The target is an acetyltransferase of the GNAT family from Alphaproteobacteria. Its binding site combines a loop bearing an acidic side chain with a neighboring surface rich in aromatic and other nonpolar residues.

Target sequence: MEICSAVENRDAISRAVLTALPQWFGLPEALEAYVGHAASAPMFTALIAGRVVGYVSLADHFGRNCELHSMGVLPDLHRQGIGRALVAAAAAWARRHGYRYLTVKTLADTHPDPHYAVTRRFYTRVGFEPFEVLENLWAPDLPCLLMLKTLPA

Starting minibinder, 90 residues: GLSAAERRGILEGLLADLERALRRARRARRAGDDSPEARAAYDAAKARVHAYLRYMKRVDRRLYRELLKRVLRWNIKHFPDNLPPVPPLR

Backbone model:
């Protein structure tokens, strides 16, 4: 497995990975918004035998907070350390560019969904901590958990 | 009893009010005016949309899911940086 900084076809990469993931909201508008952002944002890809198997796309906030804006790993390859490697690359990049924090938005535990419970545990294992619940960011039944990881100076 | 069409219409009216409040708040901000009144109007309009969604979840869960998607599409249009959660990592 190899982690690379992607500079071309970032929209196609995001689309390919995200459309391979089952059981999304059924919101094509959200997919297009994620793909559109990815087209011009910093991105890291995970490759196995030259094939992209995952990515993370980053968003800037004031040059201090680097957000994991979207991230995905192909379903057959979960739990093989790919997500951890992507987060590590994002963290190293963010640190080199003067960022002090990584953040990610996910679903808070007050919405019972076992897939997001696994996701929250993943972010905890790679050093994110709960920071704030944004009850009204999306919808009343979709509470946003903002998680934060501090980067060393 | 209201019909499904009548219930969709109520949501569209609430979203029209919310959009008007949003445009007012954005105009004030572009003019350098930190208008607490415009922010309060936006927050109140948003609360009415959310209260309606909570009501619909209690009375008609199938229509509620449709209306929730409509609200999420509105959010994506007006706040493209506030996307709903990415697919879960497994």
């Amino acid at each position: 497995m190899e982690i690379c900084s992607a500079v071309e076809n970032r929209d196609a990469i995001s689309r390919a990975v995200l459309t391979a993931l089952p059981q999304w909201f059924g919101l094509p508008e959200a997919l297009e918004a994620y793909v559109g952002h990815a087209a011009s944002a910093p991105m890291f890809t995970a490759l196995i035998a030259g094939r992209v198997v995952g990515y993370v796309s980053l968003a800037d906030h004031f040059g201090r907070n680097c957000e994991l804006h979207s991230m995905g790993v192909l379903p057959d390859l979960h739990r093989q350390g790919i997500g951890r490697a992507l987060v590590a690359a994002a963290a190293a990049w963010a640190r080199r560019h003067g960022y002090r924090y990584l953040t990610v938005k996910t679903l808070a535990d007050t919405h019972p969904d076992p897939h997001y419970a696994v996701t929250r545990r993943f972010y905890t294992r790679v050093g994110f901590e709960p920071f704030e619940v944004l009850e009204n960011l999306w919808a009343p039944d979709l509470p946003c958990l903002l998680m934060l990881k501090t980067l060393p100076a | 009893g209201l019909s499904a069409a009548e219930r969709r219409g109520i949501l569209e009216g609430l979203l029209a009010d919310l959009e008007r409040a949003l445009r007012r708040a954005r105009r004030a901000r572009r003019a350098g005016d930190d208008s607490p009144e415009a922010r309060a109007a936006y927050d109140a309009a948003k609360a009415r949309v959310h209260a309606y969604l909570r009501y619909m979840k209690r009375v008609d869960r199938r229509l509620y899911r449709e209306l929730l998607k409509r609200v999420l599409r509105w959010n994506i249009k007006h706040f493209p940086d506030n996307l709903p959660p990415v697919p879960p990592l497994r």

In the starting design, binder helices 2 and 3 meet the target loop from N136 to L142, and helix 3 also reaches target L27, E29 and A30. The binder's proline-rich tail runs past target Y34 and Y116. All structures and outcomes here are computed by modelling, and none has been confirmed by experiment. Each candidate is made from, and compared with, the current lead, which is initially the starting design. Mutations always refer to the binder.

## Candidate 1: positions 54 and 68

With R54->E in helix 2 and L68->E in helix 3, the design ranks worse. E54 rests against target P140 as the arginine did. E68 makes fuller contact with target A139 than the leucine did, but brings a negative charge close to target D141, which loses its hydrogen bond to binder Y64. Repulsion is a plausible cause, although the two mutations are not tested separately.

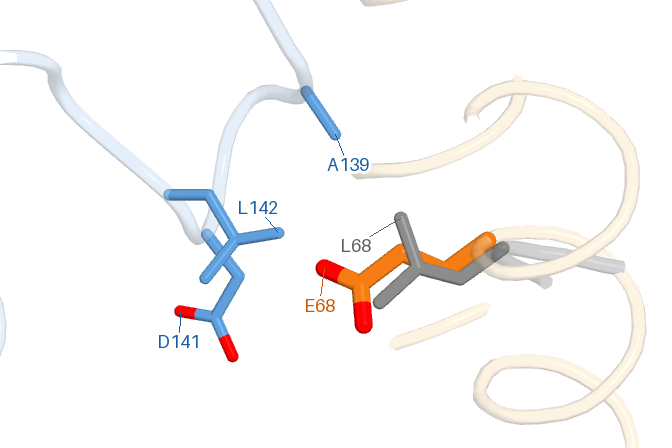
L68->E beside target A139, D141 and L142, with the old side chain in gray, the new one in orange and target residues in blue. Each close-up shows one of several predicted models, with close polar atoms joined by dashes; the text goes by what most predictions agree on, which may be fewer bonds.

## Candidate 2: positions 57 and 64

Combining K57->E in helix 2 with Y64->F in helix 3 is expected to reduce affinity greatly. In the current lead, K57 forms a salt bridge with target D141, and Y64 hydrogen-bonds to the same residue. One mutation reverses a complementary charge and the other removes a hydroxyl, so D141 probably loses both partners. The candidate cannot be placed reliably on the target and is dropped.

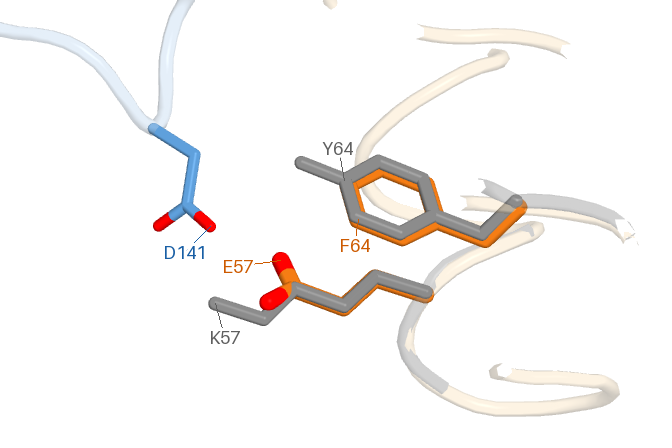
K57->E and Y64->F near target D141, with the candidate laid onto the current lead's pose.

## Candidate 3: position 53

The single mutation L53->R in helix 2 is computed to be strongly unfavorable. Leucine lies against the nonpolar ring of target P140. No dependable binding arrangement emerges with arginine, suggesting that a long, charged side chain is hard to accommodate there. L53 stays.

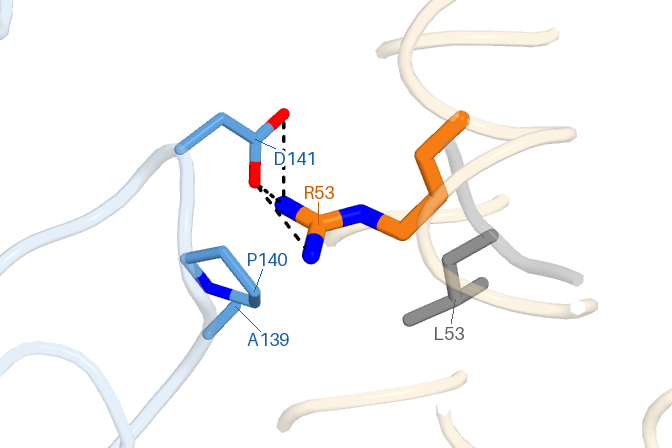
L53->R with target A139, P140 and D141.

## Candidate 4: positions 69 and 83

K69->R in helix 3 and L83->F in the tail leave predicted affinity about the same. Arginine preserves the lysine's contact with target L27. Phenylalanine keeps target A33 and Y34 and adds A30 and H69, but the backbone hydrogen bond from position 83 to target W138 disappears. Gains and losses may cancel, and the current lead stands.

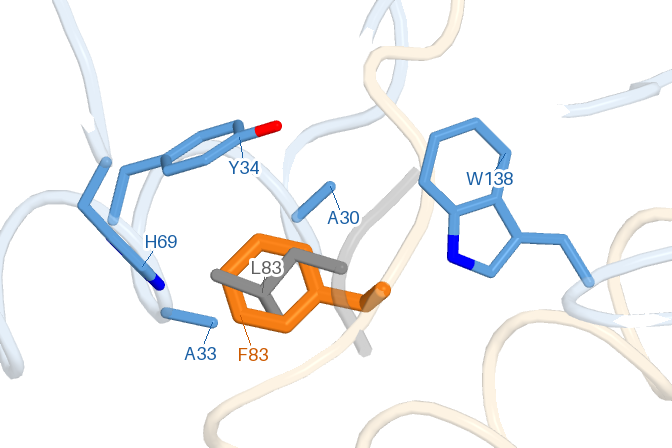
L83->F among target A30, A33, Y34, H69 and W138.

## Candidate 5: positions 50 and 86

A candidate carrying H50->S in helix 2 and V86->A in the tail is predicted to bind more weakly. Histidine spans target N136, A139 and P140 and hydrogen-bonds to N136, whereas serine reaches only P140. Alanine gives up the valine's contact with target S70, though its backbone gains a hydrogen bond to target Y34. Both side chains shrink, so reduced packing at either site could be responsible. Neither is kept.

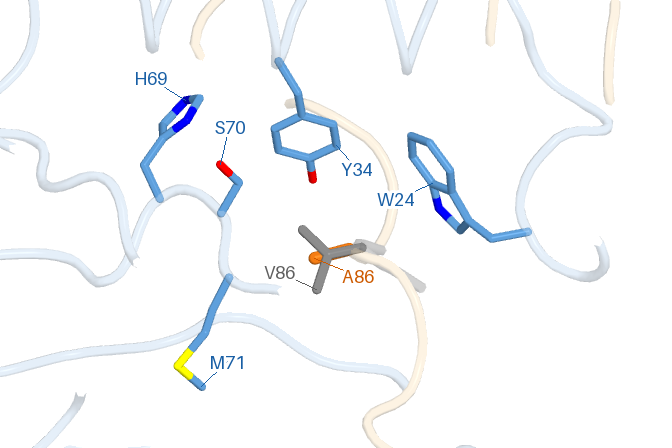
V86->A with target W24, Y34, H69, S70 and M71.

## Candidate 6: position 90

At the tip of the tail, R90->M is computed to be roughly neutral. Methionine loses the arginine's hydrogen bond to target H115 but still touches that residue, and it adds contact with target P22 and a backbone hydrogen bond to target H78. The chain end seems able to trade one set of interactions for another. The current lead retains R90.

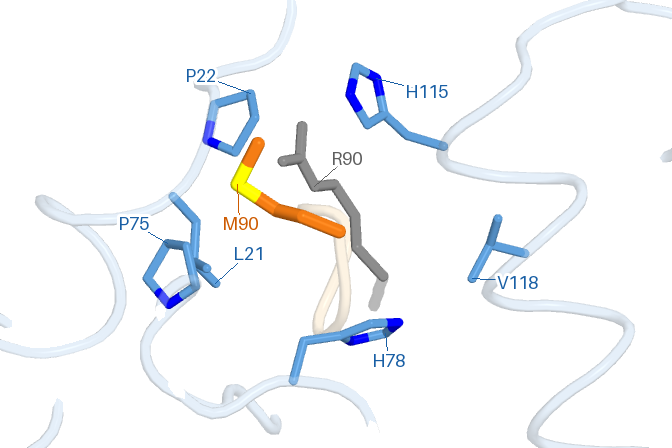
R90->M near target P22, H78 and H115.

## Candidate 7: positions 76 and 84

When I76->F in helix 3 accompanies P84->I in the tail, predicted affinity decreases sharply. Both original residues touch target A30; I76 also meets target E29, and the P84 backbone hydrogen-bonds to target Y34. The new complex is too uncertain for its contacts to be read. Phenylalanine may crowd the target helix, or losing proline may loosen the tail, and both mutations are set aside.

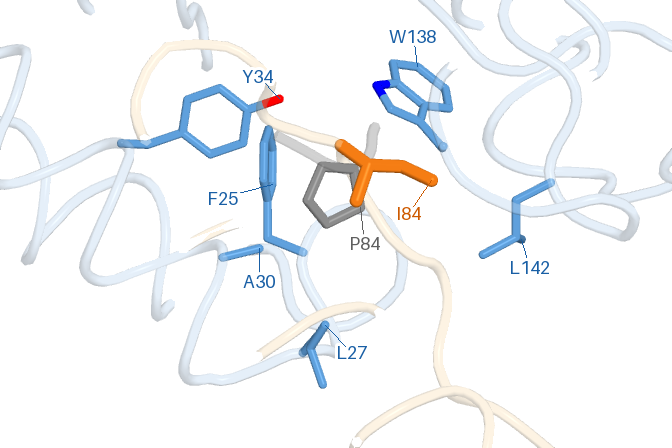
P84->I with surrounding target residues, including A30, Y34 and W138.

## Candidate 8: positions 76 and 90

With I76->M and R90->N, the design ranks about level with the current lead, which stays. Methionine covers target E29 and A30 as isoleucine does, consistent with one flexible nonpolar chain filling the place of a branched one. Asparagine loses the arginine's hold on target H115 and finds no stable partner, suggesting that position 90 contributes little.

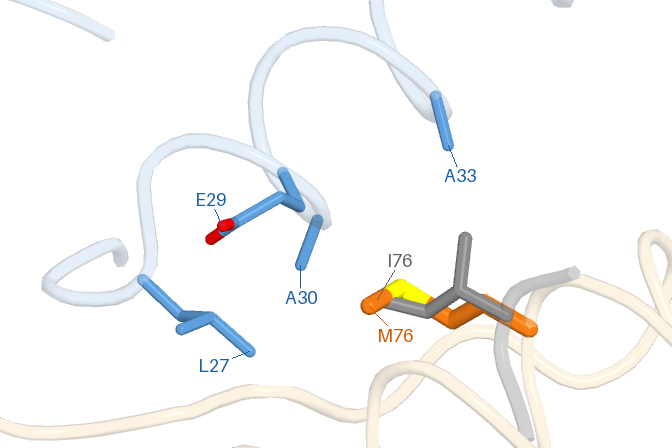
I76->M beside target L27, E29, A30 and A33.

## Candidate 9: positions 50 and 71

Together, H50->F in helix 2 and V71->Q in helix 3 are expected to enhance affinity. Phenylalanine covers target N136, A139 and P140 as histidine did, without the hydrogen bond to N136. Glutamine reaches the backbone of target W138 and forms a hydrogen bond where valine had no lasting contact. The gain could come from the more hydrophobic ring, the new bond or both. This candidate becomes the current lead.

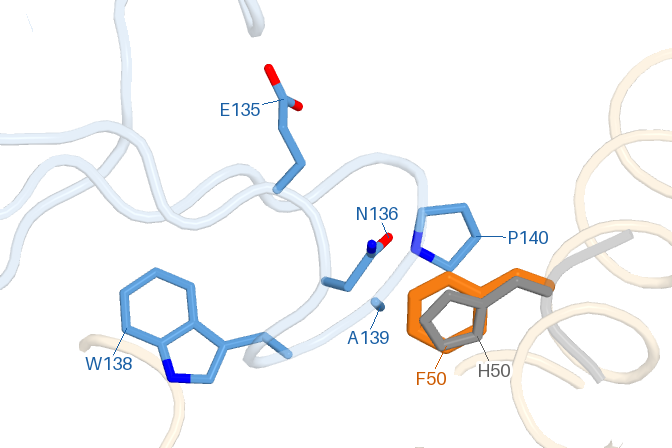
H50->F against target E135, N136, W138, A139 and P140.

## Candidate 10: positions 86 and 89

Two tail mutations, V86->T and L89->R, make little difference to predicted affinity. Threonine, similar in shape to valine, keeps the contact with target Y34 and the backbone hydrogen bond to target Y116, and adds target S70. L89 only grazes target H115 in the current lead, while R89 engages target T119 and F122. These extra contacts bring no evident advantage, and neither mutation is adopted.

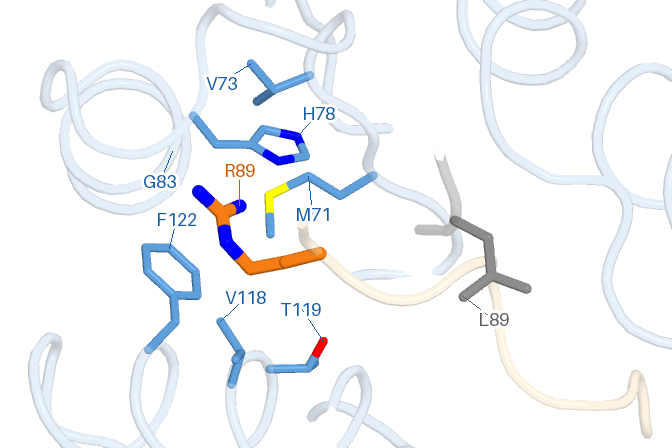
L89->R near target V118, T119 and F122, with the old binder laid onto the new pose.

## Candidate 11: position 83

With L83->P alone, the binder is predicted to bind more tightly, and this candidate becomes the current lead. Proline retains target A33 and Y34, adds target A30 and H69, and makes its backbone hydrogen bond to target Y34 instead of W138.

The binder also shifts on the target. Its D81 backbone now hydrogen-bonds to target H69, and its N82 to target K105, while its N75 and V86 lose their bonds to target W138 and Y116, respectively. Phenylalanine at position 83 reached the same patch without a gain in candidate 4, so proline's advantage may lie in how its ring constrains the backbone.

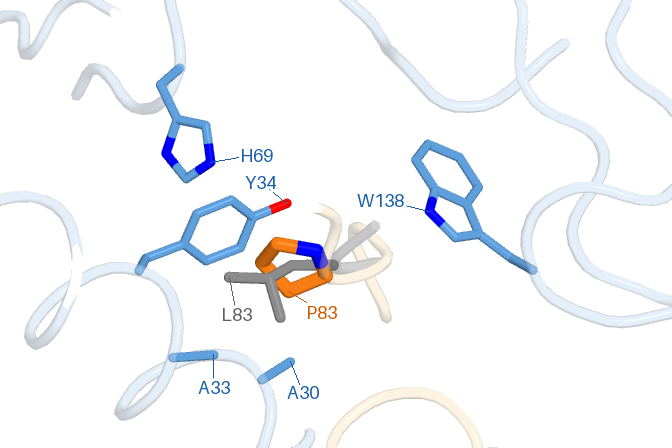
L83->P among target A30, A33, Y34, H69 and W138.

## Candidate 12: positions 71 and 88

The pairing of Q71->D in helix 3 with P88->A in the tail ranks far worse and is discarded. Glutamine hydrogen-bonds to the backbone of target W138 and touches target A139. Aspartate, which is shorter and lacks an amide hydrogen to donate, scarcely reaches W138. Alanine likewise keeps only a trace of the proline's contact with target Q23. Binder K46 also loses its bond to target N136, and binder P85 leaves target L107, so the disturbance appears widespread. Either mutation could be responsible.

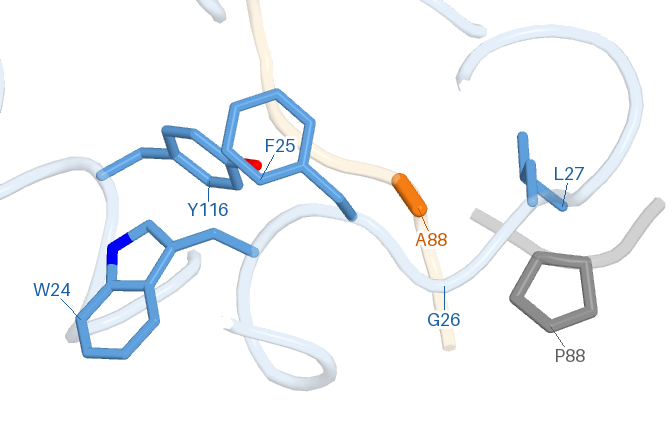
P88->A near target W24, F25, G26, L27 and Y116, with the old binder laid onto the new pose.

## Candidate 13: positions 17 and 75

On introducing D17->E in helix 1 and N75->Y in helix 3, predicted affinity increases. Asparagine only brushes target L137 and W138, whereas the broad ring of tyrosine settles against W138. Position 17 makes no consistent target contact with either side chain. Aromatic packing by Y75 is therefore the likelier explanation, though it is not tested alone. Both mutations pass into the current lead.

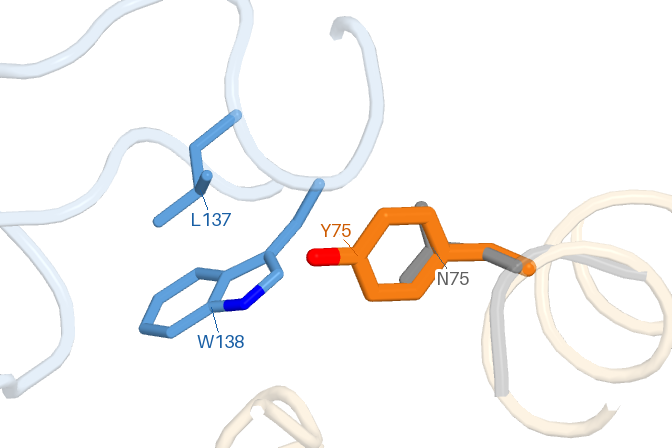
N75->Y beside target L137 and W138.

## Candidate 14: position 86

The tail mutation V86->N is computed to be unfavorable. In the current lead, valine sits against target L27 and L142, and its backbone pairs with that of target G26. Asparagine instead hydrogen-bonds to the target backbone at Q23, W24 and G26 and leaves both leucines. The added polar bonds, which must compete with water, apparently fail to repay the lost hydrophobic packing. Valine stays.

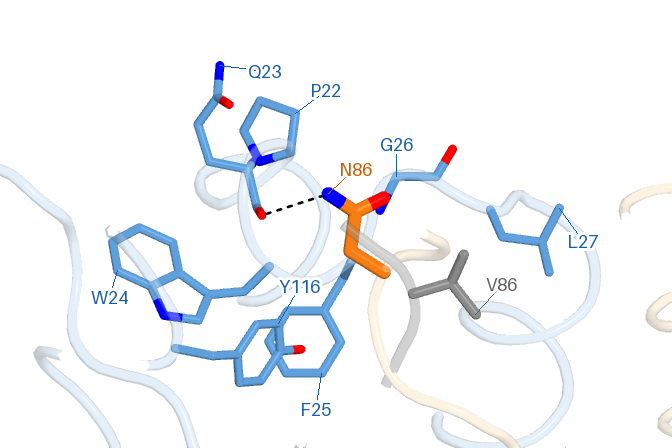
V86->N with target P22 through L27 and Y116.

## Candidate 15: positions 83 and 84

Changing adjacent tail residues through P83->S and P84->S is expected to reduce affinity severely. S83 keeps target Y34 but loses target A30, A33 and H69. S84 still touches target W138 but lacks the proline's backbone hydrogen bond to Y34, and binder P85 loses target L107. Serine offers less nonpolar surface and more backbone freedom, both of which probably matter here. The current lead keeps its prolines.

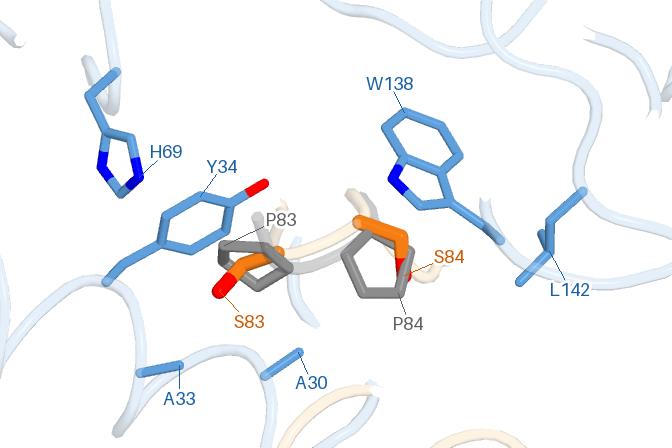
P83->S and P84->S with target A30, A33, Y34, H69, W138 and L142.

## Candidate 16: positions 46 and 86

With K46->Q in helix 2 and V86->I in the tail, predicted affinity decreases. Glutamine preserves the hydrogen bond to the backbone of target N136 but not the lysine's packing there. Isoleucine reproduces the valine's contacts, yet binder K69 loses target L27 and binder L72 loses target A139. These small changes do not reveal which mutation is at fault, and neither is carried forward.

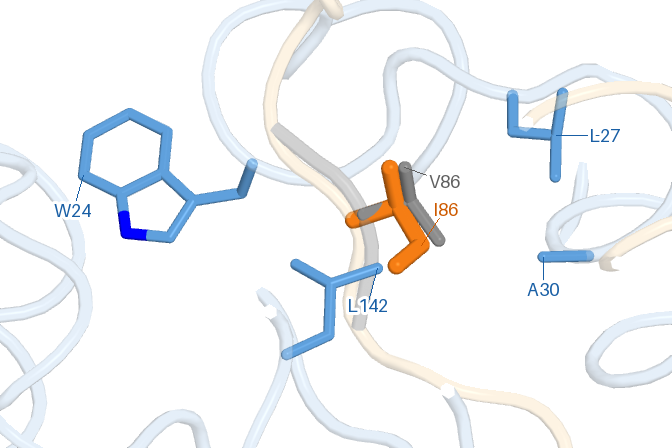
V86->I near target W24, L27, A30 and L142.

## Candidate 17: position 64

On its own, Y64->F ranks about the same as the current lead, which is retained. The hydrogen bond to target D141 gives way to contact through the ring, so the hydroxyl appears dispensable. This points to K57->E as the main liability in candidate 2, although that pair was tested in a different background.

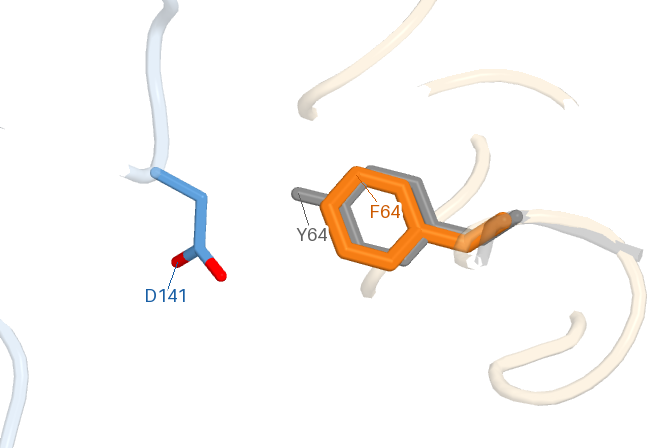
Y64->F beside target D141.

## The resulting design

Candidate 13 is the best design overall and ranks far better than the start, with a confidently predicted interface. It carries D17->E, H50->F, V71->Q, N75->Y and L83->P.

Final sequence: GLSAAERRGILEGLLAELERALRRARRARRAGDDSPEARAAYDAAKARVFAYLRYMKRVDRRLYRELLKRQLRWYIKHFPDNPPPVPPLR

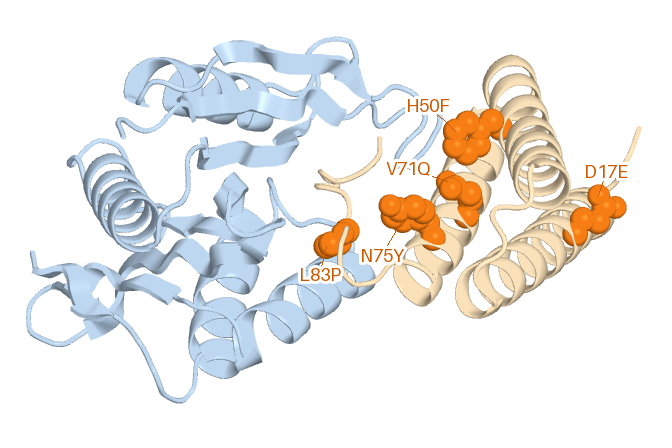
The whole final complex, with the target in pale blue, the binder in pale orange and side chains that differ from the start as orange spheres.

## What the predictions favor

Along the target's N136 to L142 loop, the predictions favor nonpolar cover for P140, supplied by binder F50 and L53, and a positive partner for target D141, supplied by binder K57. Either tyrosine or phenylalanine serves at binder position 64, and lysine remains the safer choice at 46. At target W138, the preferred designs offer a long, neutral hydrogen-bonding side chain at binder position 71 and an aromatic ring at 75, though each arrived alongside another mutation.

In the binder's tail, the clearest preferences are proline at 83, against target A30, A33, Y34 and H69, and a compact nonpolar valine at 86, against target L27 and L142. Proline is best retained at binder positions 84 and 88, while 76 accepts isoleucine or methionine and 90 tolerates varied side chains.

The predictions argue against acidic residues near target D141, arginine at binder position 53, and small or polar replacements that give up packing at 50, 83 or 86, even when new hydrogen bonds form in exchange.